A protein surface that mixes greasy side chains with polar and charged ones poses an awkward chemical problem: burying hydrocarbon is favorable, but each polar group stripped of water needs a new partner. The target here is a stretch of lipid-A-disaccharide synthase from Gammaproteobacteria, and the binder is an antibody Fv. All structures and outcomes below are model-based predictions, untested by experiment.

Target sequence: MTEQRPLTIALVAGETSGDILGAGLIRALKERVPNARFVGVAGPRMQAEGCEAWYEMEETGSDGHC

Starting Fv: VH: QVQLRESGPGLVKPSQTLSLTCTVSGDSVNDVFYIWNWIRQRPGRGLEWIGYIAGGEDTDYNPSLRSRIAISLETAKNQLSLRLSSVSAADTAIYYCARVSAFFKGLSIYAAMDFWGQGTLVTVSS VL: DIQMTQSPSSLSASVGDRVTITCRASHNILKALNWYQQKPGKAPKLLIYAASYLLSGVPSRFSGSGSRTDFTLTISSLQPEDFAAYYCQQTLSGSFTFGQGTRLEIK

Predicted starting complex, target first:
């Protein structure tokens, strides 16, 4: 691969079941696309996999993520 | 191609522990994409969710049964298990295991039980 | 805990009839509602997820609608093989609560 643009994937987890399933998806996708970024409405399990919560993105300013 | 099959003793005496296994073929029970569930159906009653275990081993249980339930994975045998302690006649039911998968619409993640075992009857009787 | 209430509890209808079954959640569950069909002596089978999306292979006479707390399952032209119990289920919260079920009898 001579060039691969970063892929940003947005996900919305309603509550616990979506957070569990979303965290599993993020882990599996990172194996195939290591530079992917994950953002959205995320619980603690998705955030532990690196998903950046939209609410936190607005609070950090300089990072602009989670 | 994914198949789930429940197995267990069929008859359990009151006050004992009900132990069931669900054997999965076609998937790995520790796969992080799935949540594995136990459901029961008491005679003349509807479906009652018992609890789940995720491939990452998060668990959650029906509050009305929570003090009596343990759900675990046995990865080497590709099984999930249910232990329900201190059983009574009220625990007589058909017990099912079921897989929960993620379904996506737009950005949202939805959960649904897309594969079920055939069920196994457990009778609690003296 | 989220309670799911189905109505009616049982229903008789003729082949060709339009049938509607309702499901009400005690709390807002957005669109996190599934419908299952259970034929006598068999395990439940997923029909609809996310309130309105048919699983592949489900006949187009089945449809679902609703959001938040009020949901419906409709069979537009009832067939003999649709004799079954139907259950709604919420999956927004960790407790994957089912409705009490609706038995559909074909005349």
């Amino acid at each position: 691969m001579t060039e691969q643009r970063p892929l940003t994937i947005a996900l919305v987890a309603g509550e616990t079941s979506g957070d569990i399933l979303g965290a599993g998806l993020i882990r599996a996708l990172k194996e195939r696309v290591p530079n992917a970024r994950f953002v959205g409405v995320a619980g603690p399990r998705m955030q532990a996999e690196g998903c950046e919560a939209w609410y936190e993105m607005e609070e950090t300013g300089s990072d602009g993520h989670c | 191609q994914v198949q789930l099959r429940e197995s267990g003793p069929g008859l359990v005496k009151p006050s004992q522990t009900l132990s069931l296994t669900c054997t999965v073929s076609g998937d790995s029970v520790n796969d992080v994409f799935y949540i594995w569930n136990w459901i029961r159906q008491r005679p003349g009653r509807g479906l009652e969710w018992i609890g789940y275990i995720a491939g990452g081993e998060d668990t959650d249980y029906n509050p009305s049964l929570r003090s009596r339930i343990a759900i675990s994975l046995e990865t080497a045998k590709n099984q999930l298990s249910l232990r329900l302690s201190s059983v009574s006649a009220a625990d007589t039911a058909i017990y099912y295991c079921a897989r929960v998968s993620a379904f996506f619409k737009g950005l949202s993640i939805y959960a649904a039980m897309d594969f079920w075992g055939q069920g196994t009857l457990v009778t609690v009787s003296s | 805990d989220i309670q799911m209430t189905q109505s009616p509890s049982s229903l008789s209808a003729s082949v060709g009839d339009r049938v509607t079954i309702t499901c009400r959640a005690s709390h807002n569950i957005l669109k996190a509602l599934n419908w299952y069909q259970q034929k006598p002596g068999k395990a439940p089978k997923l029909l609809i997820y996310a309130a309105s999306y048919l699983l592949s292979g489900v006949p187009s006479r089945f449809s679902g609608s609703g959001s938040r707390t009020d949901f419906t399952l409709t069979i537009s032209s009832l067939q003999p093989e649709d004799f079954a119990a139907y259950y709604c289920q919420q999956t927004l919260s960790g407790s994957f609560t089912f409705g009490q079920g609706t038995r559909l009898e074909i005349k």

Residues are numbered sequentially along each chain, not by an antibody numbering scheme. Each step mutates the parent sequence, meaning the best design so far. The first parent has no reliably predicted position on the target.

Problem: Is predicted binding lower or higher after heavy-chain Y52V, A102I and S108W?

Solution: Lower. The step trades an aromatic ring for valine in CDR-H2 and enlarges two small CDR-H3 residues. Neither parent nor variant docks convincingly, so contacts cannot explain the decline. The starting sequence stays.

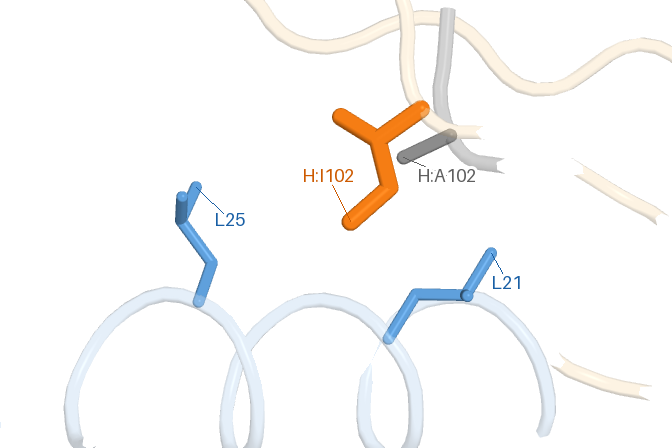
Heavy-chain A102I beside target Leu21 and Leu25, with the old side chain gray, the new one orange and target residues blue. The close-ups each come from a single predicted structure, whose polar contacts are dashed; the text counts only contacts that most of the models share.

Problem: Do heavy-chain I109V and light-chain T91H and F96Y weaken predicted binding?

Solution: No, they strengthen it, and a well-defined complex appears. In CDR-H3, Val109 makes a backbone-to-backbone hydrogen bond with target Val12 and sits against target Gly18. In CDR-L3, His91 packs and hydrogen-bonds with target Glu15, and Tyr96 does both with target Ser17. Tyrosine supplies a hydroxyl that phenylalanine lacks, which plausibly helps, though the three mutations share the credit. This becomes the parent sequence.

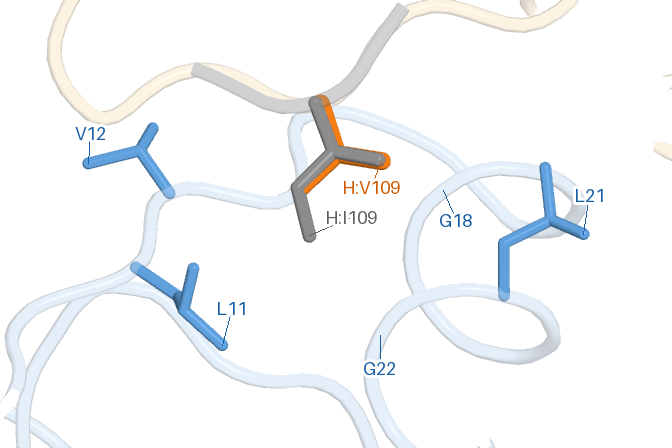
Heavy-chain I109V with target Val12, Gly18 and Leu21.

Problem: Is predicted binding lost with heavy-chain F104E and L107N?

Solution: Yes, it declines sharply, and the parent stays. In the parent's CDR-H3, Phe104 leans on target Leu25, while Leu107 covers Ala10 and Val12 on a target strand and hydrogen-bonds to the Val12 backbone. The variant has no dependable binding mode, probably because a carboxylate and an amide are poor partners for these hydrocarbon side chains.

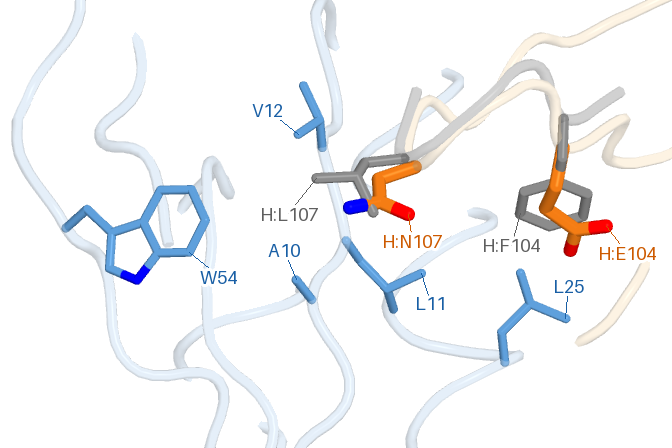
Heavy-chain L107N and F104E with target Ala10, Val12 and Leu25.

Problem: True or false: compared with the parent sequence, heavy-chain I35Q and V109L change predicted binding very little.

Solution: False; it deteriorates badly, and both are discarded. Ile35 of CDR-H1 nestles against Ser17, Ile20 and Leu21 on a target helix, a mostly greasy spot for a glutamine. Leucine at 109 may crowd the close approach to target Gly18. Either could explain why the variant no longer docks clearly.

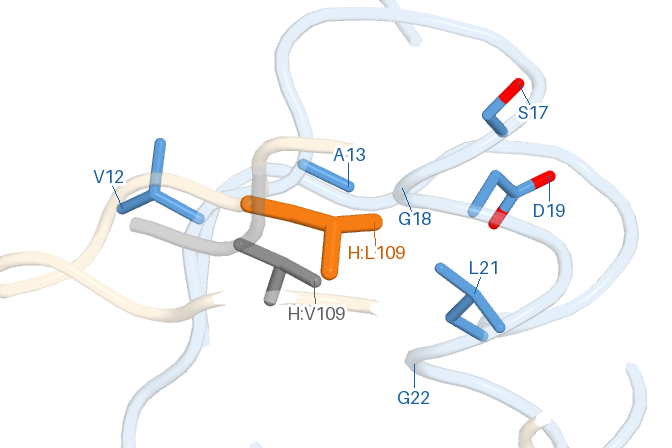
Heavy-chain V109L, laid onto the parent's pose, with target Val12, Gly18 and Leu21.

Problem: Is the predicted effect of heavy-chain L107G with light-chain H91T and Y96F enhancing, neutral or detrimental?

Solution: Detrimental, so the parent stands. Glycine removes the side chain covering target Ala10 and Val12, and the light-chain reversions remove the groups that hydrogen-bond to target Glu15 and Ser17. Heavy-chain Val109 remains, but is not enough to keep the pose defined in this setting.

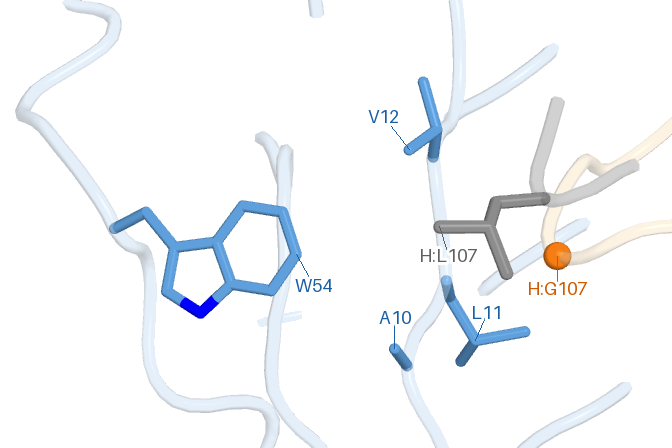
Heavy-chain L107G with target Ala10, Val12 and Trp54.

Problem: Is predicted binding lower or higher after heavy-chain I35S and D58Q and light-chain Y96T?

Solution: Much lower, with no trustworthy pose, and nothing is kept. Asp58 in CDR-H2 forms a salt bridge with target Arg45, which neutral glutamine cannot reproduce. Serine offers the target helix far less surface than Ile35, and threonine is probably too short to reach target Ser17 as Tyr96 does.

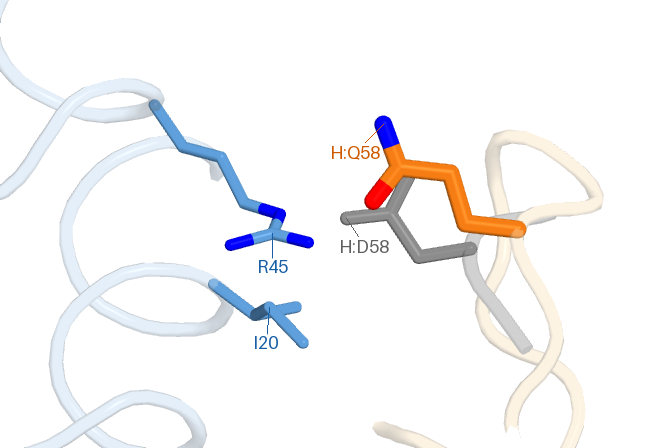
Heavy-chain D58Q, superimposed on the parent's pose, with target Ile20 and Arg45.

Problem: Do heavy-chain Y52V, A102Y and L107I weaken predicted binding?

Solution: Yes, severely, so the parent is retained. Tyr52 rests on target Ile20, Ala102 on target Leu21, and Leu107 on the target strand. The variant's placement is uncertain. Valine may fall short, tyrosine may not fit in an alanine's space, and isoleucine branches closer to the backbone than leucine. Shape seems to matter as well as greasiness.

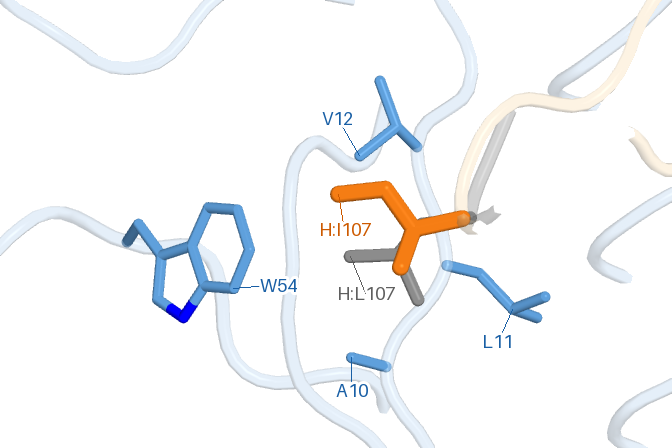
Heavy-chain L107I, placed on the parent's pose, with target Ala10, Val12 and Trp54.

Problem: Is predicted binding lost with heavy-chain L107V and light-chain Y96K?

Solution: Yes, it declines, and the parent carries on. Valine shortens the side chain lying over target Ala10 and Val12. Lysine can donate a hydrogen bond, but replaces the flat ring against target Ser17 with a flexible, charged chain. No clear pose remains to show which matters more.

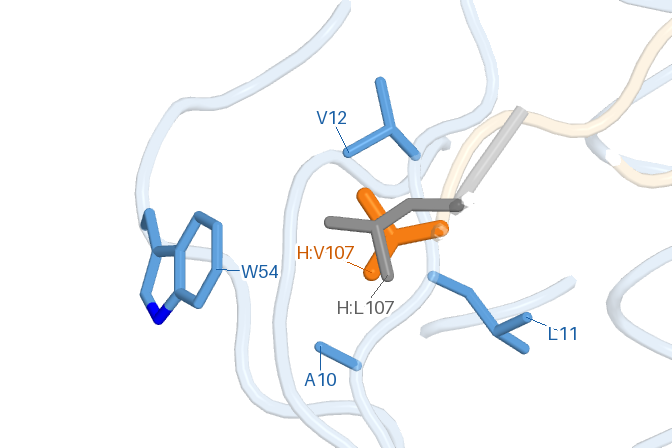
Heavy-chain L107V with target Ala10, Leu11 and Val12.

Problem: True or false: heavy-chain V32P and light-chain L92S change predicted binding very little.

Solution: False; it improves, and both enter the parent sequence. Pro32 in CDR-H1 lies against target Gly24 just as valine does, while Ser92 in CDR-L3 only grazes the target's Glu15, which leucine presses against. These contacts do not explain the gain. Proline may stiffen its loop, and serine may suit a charged neighbor better.

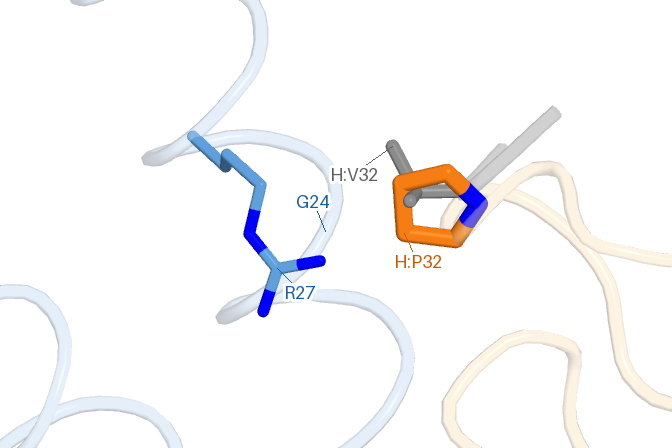
Heavy-chain V32P with target Gly24 and Arg27.

Problem: How would you classify the predicted effect of heavy-chain I35K with light-chain L30T and H91Y: enhancing, neutral or detrimental?

Solution: Strongly detrimental; the pose becomes unreliable and the set is dropped. Lysine puts a charge where Ile35 meets target Ile20 and Leu21, and the larger tyrosine may not reproduce the hydrogen bond from His91 to target Glu15. Leu30 of CDR-L1 only brushes target Cys66, making it a less likely cause.

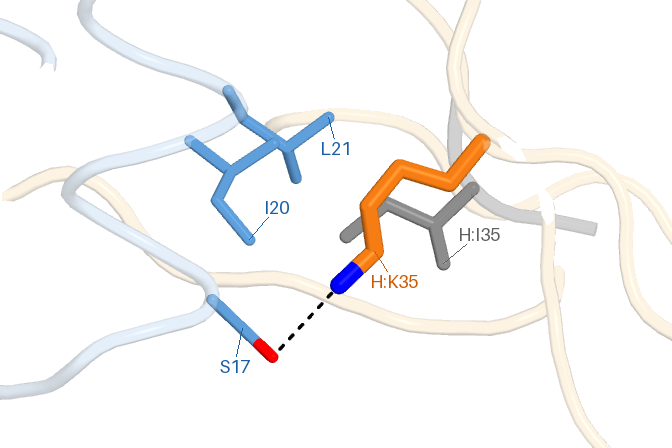
Heavy-chain I35K with target Ser17, Ile20 and Leu21.

Problem: Is predicted binding lower or higher after heavy-chain P32R, F33S and A102H?

Solution: Far lower, leaving the parent in place. Pro32 touches target Gly24, Phe33 spreads over target Gly24, Leu25 and Ala28, and Ala102 meets target Leu21. All three replacements bring polar groups to this nonpolar helix face, and two add bulk, which may be why no convincing complex forms.

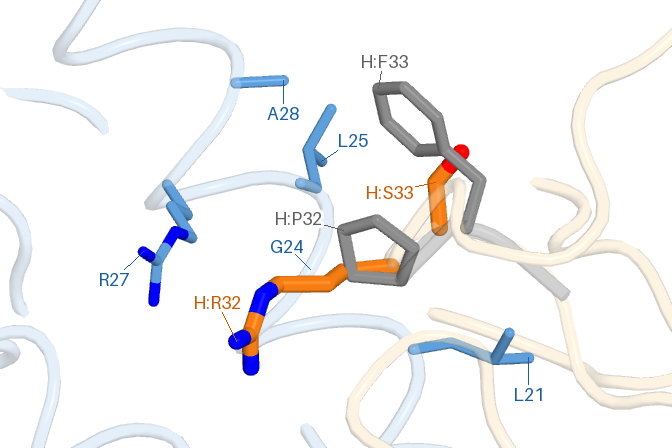
Heavy-chain F33S and P32R with target Gly24, Leu25, Arg27 and Ala28.

Problem: Do heavy-chain Y34V, A102I and L107G weaken predicted binding?

Solution: Yes, greatly, and none is kept. Tyr34 in CDR-H1 has only a glancing contact with target Leu21. Isoleucine may crowd that leucine where Ala102 fits, and glycine again gives up the side-chain packing on the target strand. With the docking unresolved, blame cannot be divided.

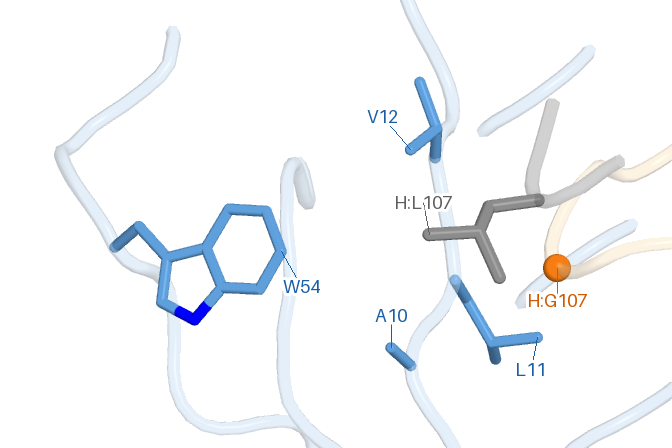
Heavy-chain L107G with target Ala10, Leu11 and Val12.

Problem: Is predicted binding lost with heavy-chain F33V and G55S and light-chain A32S?

Solution: No, it is gained by a wide margin, and this becomes the parent sequence. Val33 keeps the contact with target Gly24 but gives up phenylalanine's contacts with Leu25 and Ala28. Ser55 in CDR-H2 and Ser32 in CDR-L1 just reach target Arg27 and Glu15, respectively, where their predecessors have no consistent contact. Such light touches hardly account for the gain; perhaps the smaller valine lets the loops settle better.

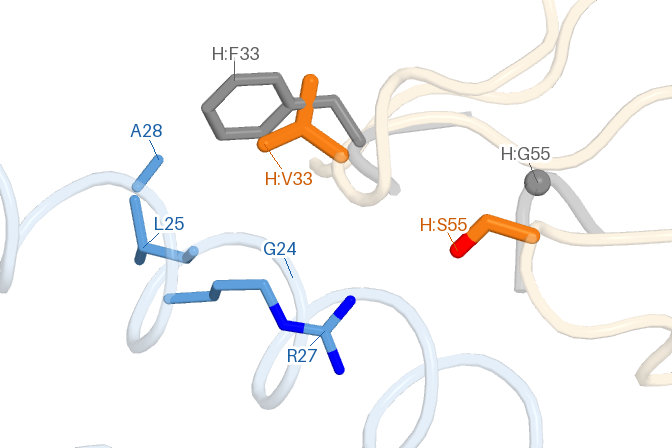
Heavy-chain F33V and G55S with target Gly24, Leu25, Arg27 and Ala28.

Problem: True or false: heavy-chain D58I, V100F and Y110S change predicted binding very little.

Solution: False; it deteriorates steeply, and the parent holds. Ile58 still touches target Arg45 but loses aspartate's salt bridge and its contact with target Ile20. In CDR-H3, Val100 and Tyr110 both skim target Leu21. Ser110 makes no lasting contact, while Phe100 packs against target Ser17 and light-chain Tyr96 stops doing so, suggesting that the rings compete for space.

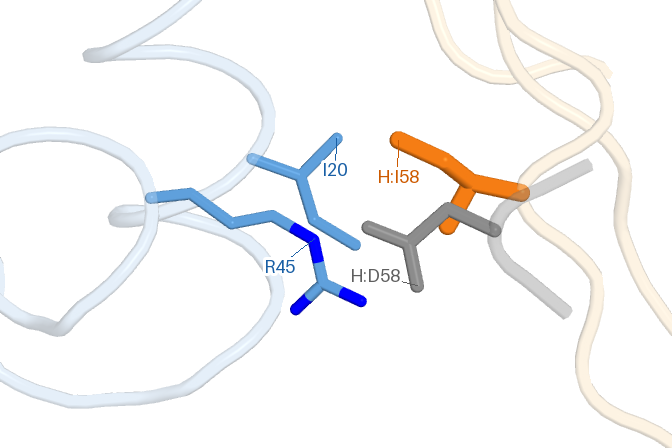
Heavy-chain D58I with target Ile20 and Arg45.

Problem: Is the predicted effect of heavy-chain V100F with light-chain G94D enhancing, neutral or detrimental?

Solution: Strongly detrimental, so both are discarded. In CDR-L3, Asp94 packs and hydrogen-bonds with target Thr16, which glycine hardly reaches, and His91 gains a hydrogen bond to target Ser17. However, light-chain Tyr96 loses its own bond to Ser17, and heavy-chain Asp58 no longer packs against target Ile20 and Arg45. Phe100, like valine, only skims target Leu21. The new bonds apparently come at the cost of the existing fit.

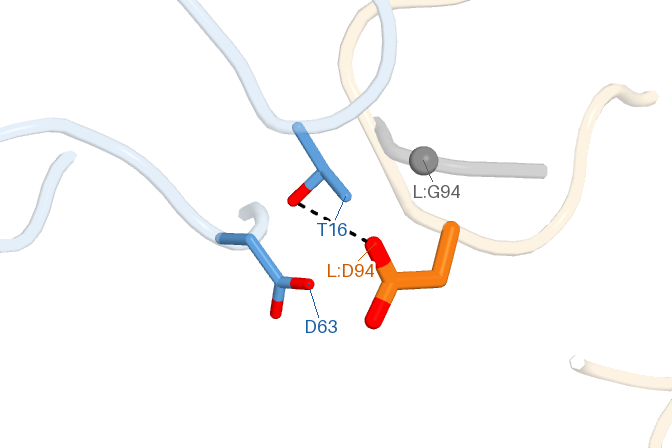
Light-chain G94D with target Thr16 and Asp63.

The best design overall carries heavy-chain V32P, F33V, G55S and I109V and light-chain A32S, T91H, L92S and F96Y. It has a confidently modelled interface and is predicted to bind far better than the start.

Final Fv: VH: QVQLRESGPGLVKPSQTLSLTCTVSGDSVNDPVYIWNWIRQRPGRGLEWIGYIASGEDTDYNPSLRSRIAISLETAKNQLSLRLSSVSAADTAIYYCARVSAFFKGLSVYAAMDFWGQGTLVTVSS VL: DIQMTQSPSSLSASVGDRVTITCRASHNILKSLNWYQQKPGKAPKLLIYAASYLLSGVPSRFSGSGSRTDFTLTISSLQPEDFAAYYCQQHSSGSYTFGQGTRLEIK

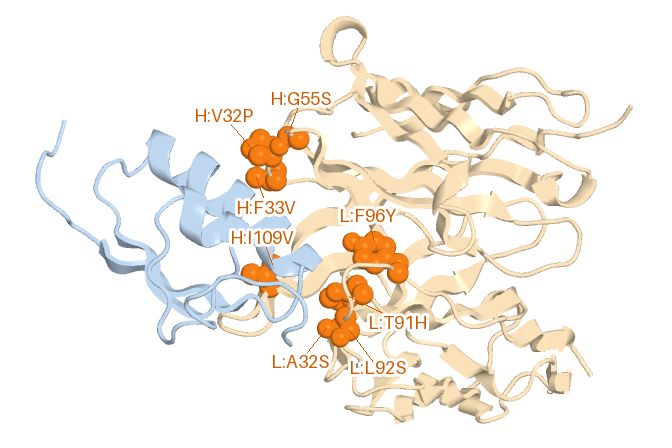
The whole final complex, with the target pale blue, the binder pale orange and side chains that differ from the start as orange spheres.

Because mutations come in groups, preferences at single positions are inferences. On the target helix, the predictions favor closely fitted, largely nonpolar heavy-chain residues: Ile35 against Ser17, Ile20 and Leu21, Tyr52 on Ile20, a small Ala102 on Leu21, Phe104 on Leu25, and compact Pro32 and Val33 over Gly24. On the target strand, they favor heavy-chain Leu107 and Val109, whose backbones hydrogen-bond to Val12 while their side chains meet Ala10 and nearby Gly18.

The favored polar partners are heavy-chain Asp58 for target Arg45, light-chain His91 for target Glu15 and light-chain Tyr96 for target Ser17. The predictions argue against polar or charged residues at heavy-chain 35 and 104, extra bulk at 100, 102 and 109, replacing Leu107 or the negative charge at 58, and adding hydrogen bonds at the expense of contacts already in place.